# Side-chain swaps in a minibinder against shikimate kinase

Target, shikimate kinase from Actinomycetes: MSVALPIVLVGLPGAGKSKVGRLLAGHLGVPHVDTDDLIVEREGRAISDIFTTDGESAFRLMETEAVADALSRRAVVSLGGGAAATDAVRDLLVGHTVVYIDAPHDELVRRTASKTHRPLLATDPDGTLRRLRSEREPHYRAVATLTVPTGPGPAEDVATAILTHLEQL

Starting binder, 70 residues: QFDPYSVSFSFEEMREAIRLYHIYRKNEKAGIEDYEPLEILQKKLSKRYGQPLSEEEVEKVIKAFIPELI

Predicted structure:
């Protein structure tokens, strides 16, 4: 068993980064690290408070530092959805295993529309997801060493596909 | 009851709103009495929601935008 760590997951909201990440980490016997959670832990503040108090540029610097920290760990790392748009973050990812979890638009809409407590996605999931994909997908593809499509099946199938691919190299 | 999620905004609109709010908060912390950024923002958002918004309601909108940009 020679799967290189860390394994980094990128993808849009509803793609399953967190669920797939936890399953993959469980199979590998390593922690799962979410970079947004790591920012909150490191700063002791909610991300919304960081934005309103210090601004987006300051948040993106804190995010870059959290990504660097996460990459130093033997872990499965889920990146915040906008992280790959930052040049410094993409530079940090060079040479690492990065998996783009690519969910079809209609699946993303269906998954986000079925949740009662989603933020702005609940009011216009179709329009919001189209805007996010247009802005972010080129960056995900630029950093990805592996793209894994998702279908209607369970997240375990995606995690298994990632492991199978990475073990074959 | 005010619902920040009742109106849809573009990414450009969300980023500009957050930028104005941050300028206001930065000035407030520095003791600079320049309320123009908040006034511009308040006017734009009140128009989009079809009702006057308080500063508290403006902040609620800004905090709803941020997760979409993360």

The site has two sides. One spans target Ile47 to Arg60 and includes hydrophobic Phe51 and Phe59 and acidic Glu56. The other comprises the target loop around Leu120 and Leu121 and the helix bearing Arg131, Leu132, Glu135 and Arg136. The starting binder meets both, mainly through helix 1, helix 3 and its C-terminus.

All structures and binding outcomes here are computational predictions, and none comes from an assay. Each design is built on the current lead, initially the starting binder, and compared with it. Residues below belong to the binder unless marked as the target's.

## Design 1

If Met14Gln/Arg15Met is introduced, the predicted result is weaker binding. In the lead's helix 1, Met14 rests on target Leu120, and Arg15 forms salt bridges with target Glu56 and Glu135. The variant cannot be placed reliably, perhaps because it gives up both a hydrophobic contact and a complementary charge.

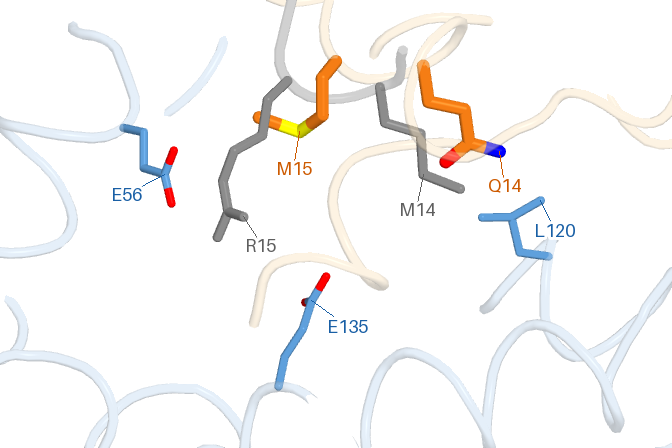
Met14Gln/Arg15Met, with old side chains in gray, new ones in orange, and target Glu56, Leu120 and Glu135 in blue. Throughout, dashed lines are the polar contacts of just the one model drawn; the text follows the consensus of the predictions, so the two can differ.

## Design 2

The Phe11Tyr/Ile66Asn change is predicted to hurt binding severely. Phe11 in helix 1 lies against target Arg131 and Leu132, and Ile66 in helix 3 against target Ser48 and Phe51. Both swaps add polarity to largely nonpolar contacts, a plausible cost, though no dependable pose emerges.

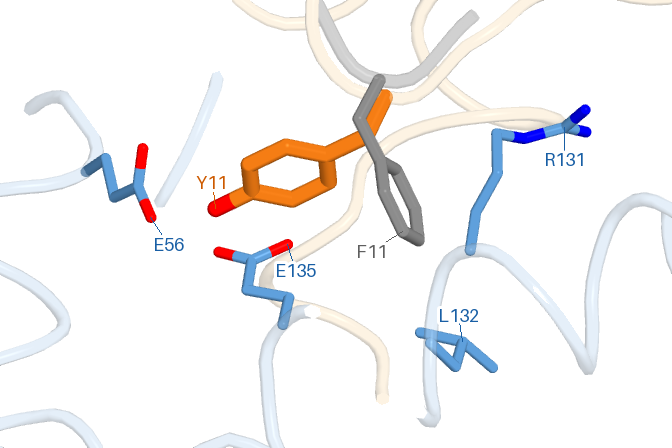
Phe11Tyr, laid onto the earlier design's pose, near target Glu56, Arg131, Leu132 and Glu135.

## Design 3

With Ser10Trp/Phe11Gln, the binder is expected to bind less tightly. Loop position 10 gains a contact with target Arg131, but Gln11 only grazes the helix that Phe11 covered. Ile70 also loses target Phe51. The lost packing may outweigh the gain.

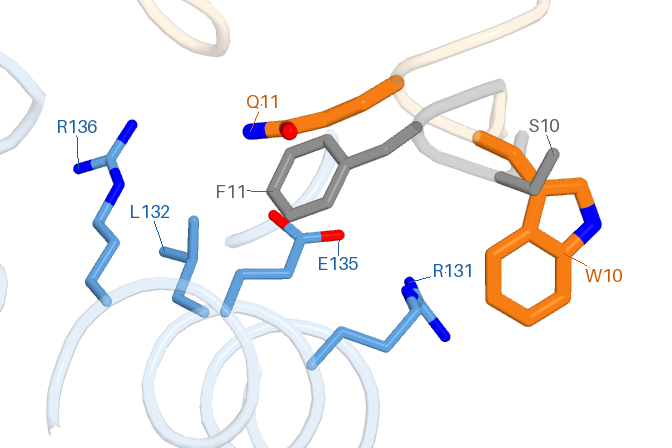
Ser10Trp/Phe11Gln beside target Arg131, Leu132, Glu135 and Arg136.

## Design 4

If Arg15Gln/Leu69Arg is introduced, the prediction is a large impairment, with no reliable binding geometry. Gln15 cannot form salt bridges. In helix 3, the Leu69 backbone hydrogen-bonds to target Arg60 and Arg136, so an arginine there may be repelled.

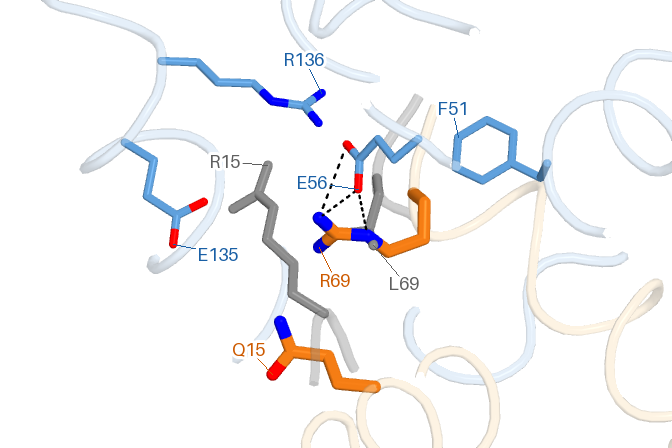
Arg15Gln/Leu69Arg with target Phe51, Glu56, Glu135 and Arg136.

## Design 5

The His22Tyr/Ile70Ser change helps predicted binding, and this design becomes the current lead. In helix 1, His22 touched target Asp54 and Gly55 and bonded to the Asp54 backbone; the larger Tyr22 extends the packing to target Thr53.

At the C-terminus, Ser70 still meets target Phe51 and Phe59, while its backbone hydrogen bond moves from target Gly82 to Arg60. Ile66 takes over the contact with target Ile47. Either swap could account for the gain.

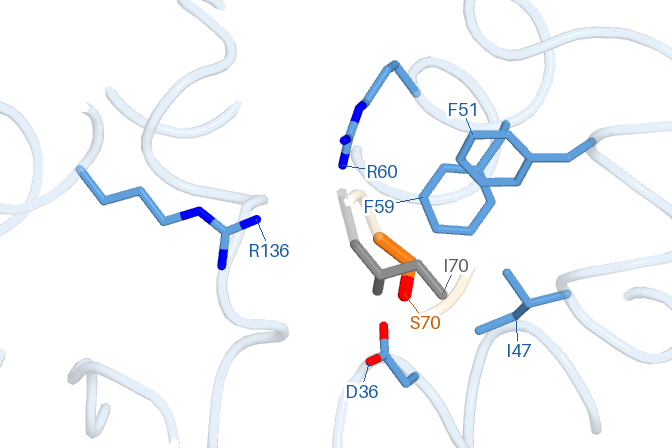
Ile70Ser among target Ile47, Phe51, Phe59 and Arg60.

## Design 6

With Ser8Ile/Arg15Lys, the binder is expected to bind far less tightly. Ile8 settles on target Thr123, which loop residue Ser8 only brushed, but Lys15 loses the salt bridge to target Glu56. Charge alone may not replace arginine's reach and hydrogen bonding.

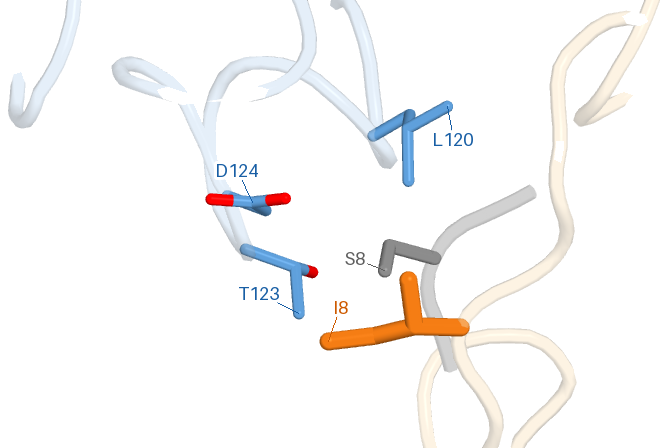
Ser8Ile near target Leu120, Thr123 and Asp124.

## Design 7

If Phe9Ile/Arg25Ser is introduced, computed binding weakens. Loop position 9 stays marginal, skimming target Arg131 and now Leu120. In helix 1, Ser25 turns a faint contact with target Thr52 into a hydrogen bond to its backbone. These contacts do not explain the decline.

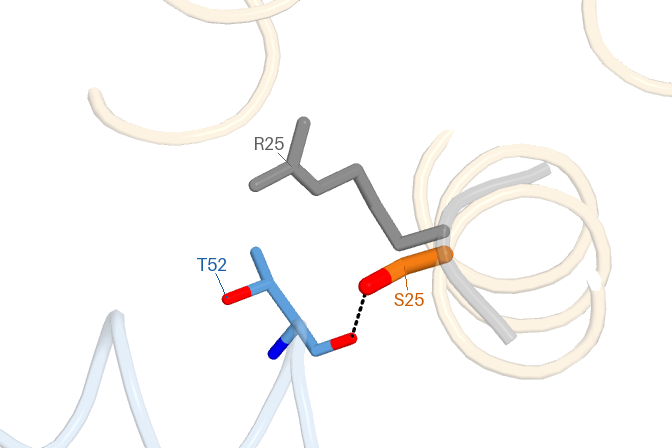
Arg25Ser beside target Thr52.

## Design 8

The Arg15His/Lys29Gln change is predicted to hurt binding. His15, probably uncharged, replaces the salt bridge to target Glu56 with a hydrogen bond. Position 29 in helix 1 hardly reaches target Thr53 in either form, making position 15 the likelier cause.

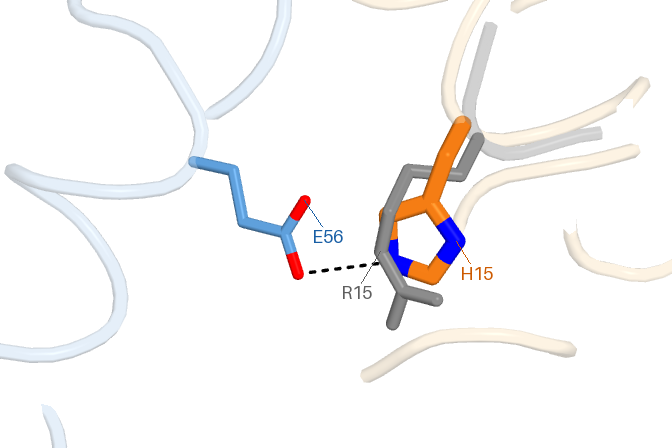
Arg15His beside target Glu56.

## Design 9

With Arg15His/Tyr22Gln, much weaker binding is expected, and the binder's placement is uncertain. The swaps remove both the charge paired with target Glu56 and the ring covering target Thr53 to Gly55. The steeper fall than in design 8 suggests that the ring matters.

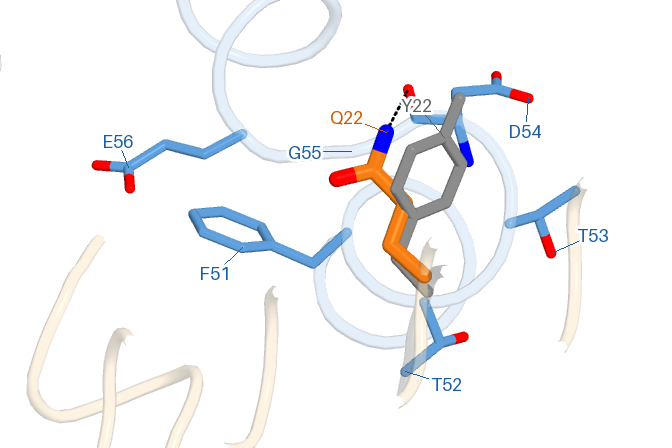
Tyr22Gln along target Phe51 to Glu56.

## Design 10

If Phe11Leu/Glu68Leu is introduced, predicted binding improves, and both swaps join the current lead. Leu11 contacts target Arg131 and Leu132, where Phe11 met Leu132 and Glu135. In helix 3, Leu68 gives up a salt bridge to target Arg118 and shifts its packing from target Pro119 and Leu120 to Leu120 and Leu121.

A better hydrophobic match may explain the gain, which comes even though Arg15 loses target Glu56 and Ile66 loses target Ile47.

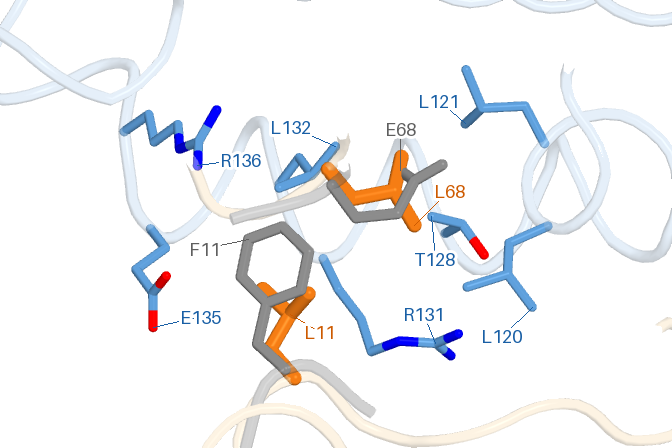
Phe11Leu/Glu68Leu with target Leu120, Leu121, Arg131 and Leu132.

## Design 11

The Pro67Ala change helps modelled binding and is carried forward. Neither residue holds a target contact, but the pose shifts, possibly because alanine suits helix 3 better than proline.

The N-terminal loop gains contacts: Phe2 with target Leu121, Tyr5 with target Pro125, and a Val7 backbone hydrogen bond to target Thr123. In exchange, Tyr5 leaves target Pro119, Tyr22 loses a hydrogen bond to target Asp54, and Lys63 loses its salt bridge to target Asp49.

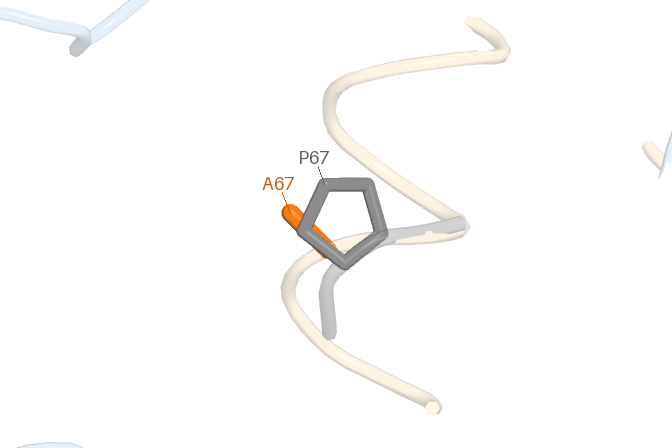
Pro67Ala, with no target residue close enough to draw.

## Design 12

With Met14Ser/Arg15Ile, the binder is expected to bind far less tightly. In the current lead, Met14 sits against target Thr123 and Thr128, and Arg15 pairs with target Glu135. Neither shorter replacement keeps a stable contact, and the new N-terminal contacts disappear too.

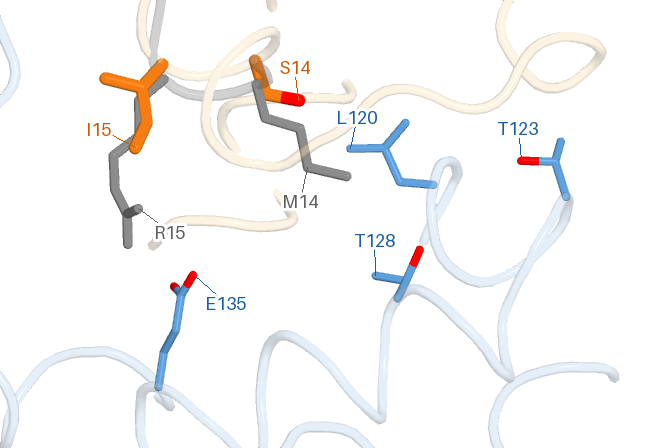
Met14Ser/Arg15Ile with target Leu120, Thr123, Thr128 and Glu135.

## Design 13

If Ser10Trp is introduced alone, the prediction is impaired binding. Trp10 leans on target Arg131, which serine scarcely reached. Asp3 gains a salt bridge to target Arg118, and the Phe9 backbone bonds to target Thr128. However, the N-terminal contacts from design 11 are lost, suggesting that the bulky ring rearranges the loop unfavorably.

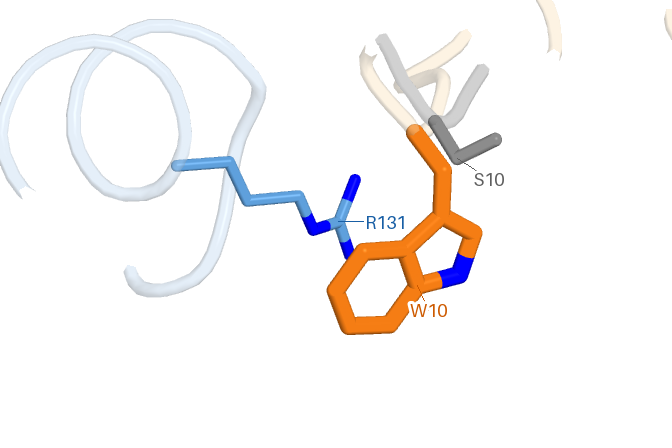
Ser10Trp beside target Arg131.

## Design 14

The Pro4Tyr/Ser8Pro change hurts computed binding. In the N-terminal loop, Tyr4 abandons proline's packing against target Leu120 and Leu121, and Pro8 loses serine's hydrogen bond to target Arg131. The contacts gained in design 11 also go, and a new one between Leu68 and target Leu132 apparently cannot compensate.

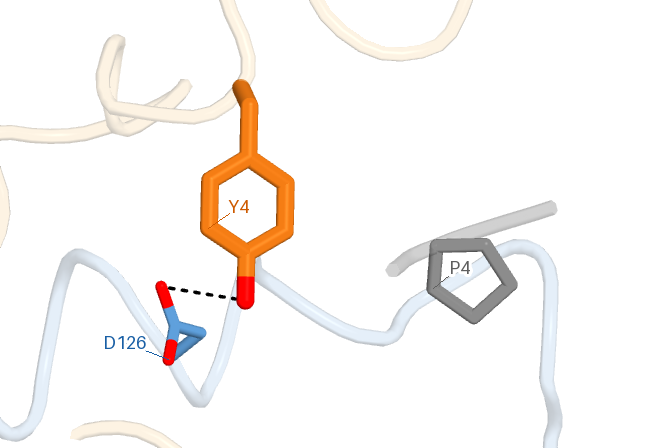
Pro4Tyr near target Asp126, with the old binder laid onto the new pose.

## Design 15

With Glu57Asp, the binder is expected to bind about as tightly, so the lead stands. This helix 3 residue moves from target Leu121 to Leu120. Phe2 and helix 2 residue Tyr49 also lose target Leu121, which suggests that those contacts are dispensable.

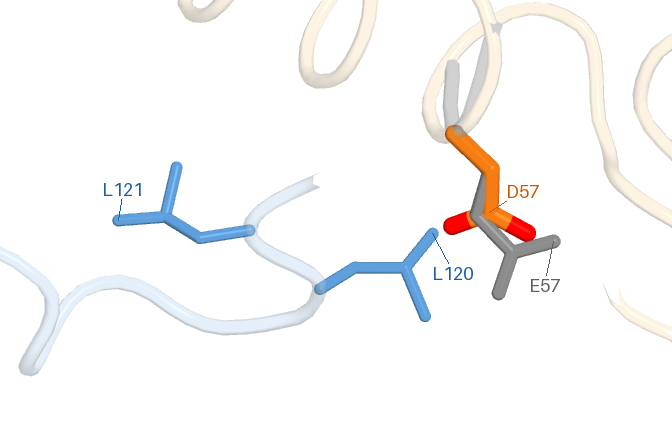
Glu57Asp beside target Leu120 and Leu121.

## Design 16

If Tyr22Leu is introduced, predicted binding declines. Leu22 still covers target Thr53 to Gly55 and adds Thr52, and Arg15 regains target Glu56. Yet the N-terminal contacts from design 11 vanish, so tyrosine may help set the whole binder's orientation.

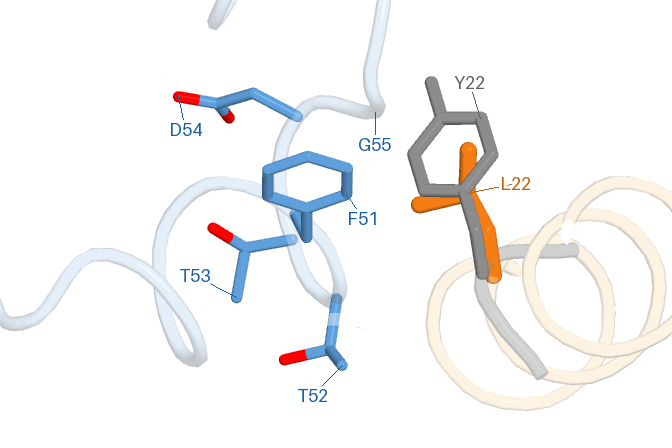
Tyr22Leu along target Phe51 to Gly55.

## Design 17

The Tyr5Phe/Leu53Met change is roughly neutral for predicted binding and is not kept. Lacking the hydroxyl, Phe5 loses the hydrogen bond to target Arg118, but it retains target Pro125 and adds Ala113 and Leu121. Loop residue 53, Phe2 and Tyr49 release target Leu121, while Tyr49 and Val61 pick up target Ala122. Gains and losses seem to balance.

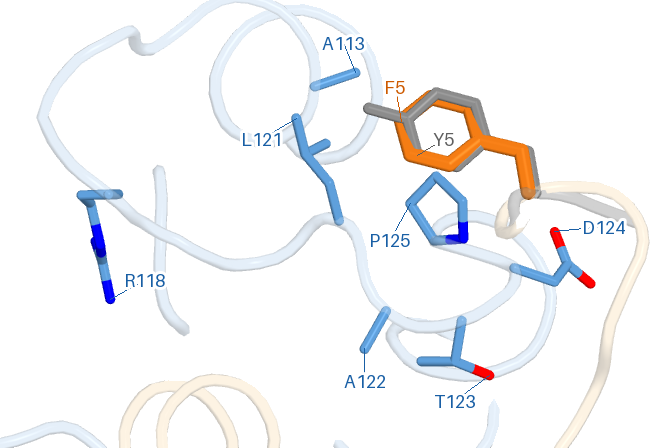
Tyr5Phe among target Ala113, Arg118, Leu121 and Pro125.

## Design 18

With Pro4Leu/Tyr22Leu, weaker binding is expected. Leu4 disengages from target Leu120 and Leu121, and Leu22 covers target Thr52 and Thr53 instead of Thr53 to Gly55. The N-terminal contacts from design 11 are again lost. Tyr22Leu alone also lowers predicted binding, so the role of Pro4Leu is unclear.

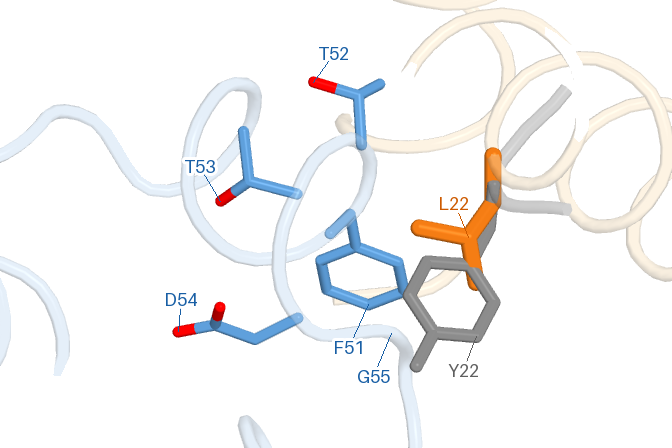
Tyr22Leu beside target Phe51 to Gly55.

## Design 19

If Pro4Met/Glu57Val is introduced, the prediction is essentially no change. Met4 keeps target Leu121 but not Leu120, while position 57 moves from target Leu121 to Leu120. Phe2 and Tyr49 again lose target Leu121 at little apparent cost.

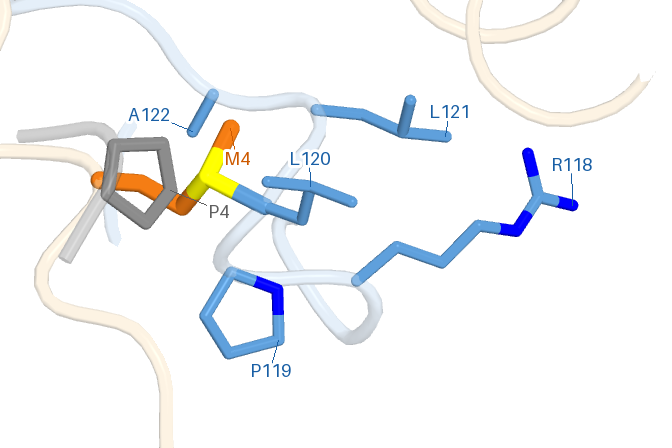
Pro4Met along target Arg118 to Ala122.

## The final lead and what the target favors

The best design overall is design 11: QFDPYSVSFSLEEMREAIRLYYIYRKNEKAGIEDYEPLEILQKKLSKRYGQPLSEEEVEKVIKAFIALLS

It carries Phe11Leu/His22Tyr/Pro67Ala/Glu68Leu/Ile70Ser, has a confidently modelled interface, and is predicted to bind far better than the starting binder.

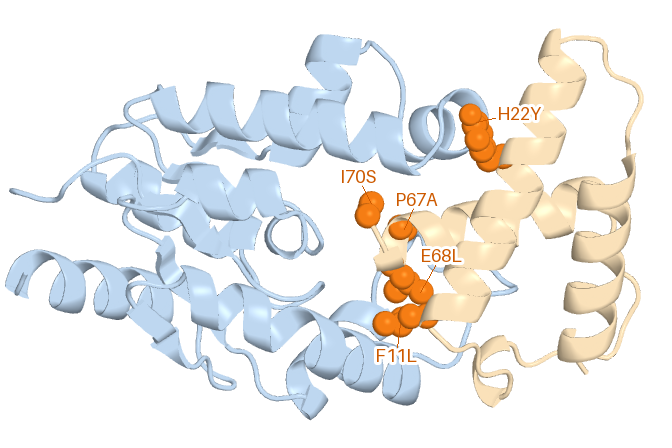
The final complex, with the target pale blue, the binder pale orange, and side chains that differ from the start as orange spheres.

On helix 1, the predictions favor hydrophobic residues at 11 and 14, facing target Leu132 and Thr128 respectively, arginine at 15 near the target's glutamates, and tyrosine at 22 over target Thr53 to Gly55. Every design replacing Arg15 fares worse, although each includes a second swap.

Toward the C-terminus, they favor nonpolar residues at 66 and 68, alanine over proline at 67, and a Leu69–Ser70 ending whose backbone bonds to target Arg60 and Arg136. Of the retained swaps, only Pro67Ala is tested alone.

The predictions also favor an N-terminal loop seated on target Thr123 and Pro125, with an aromatic residue at 5. They tolerate some variation at 4, 53 and 57. They disfavor tryptophan at 10 and leucine at 22 and, on the weaker evidence of paired swaps, polar residues at 11, 14 or 66, arginine at 69, and replacement of Ser8.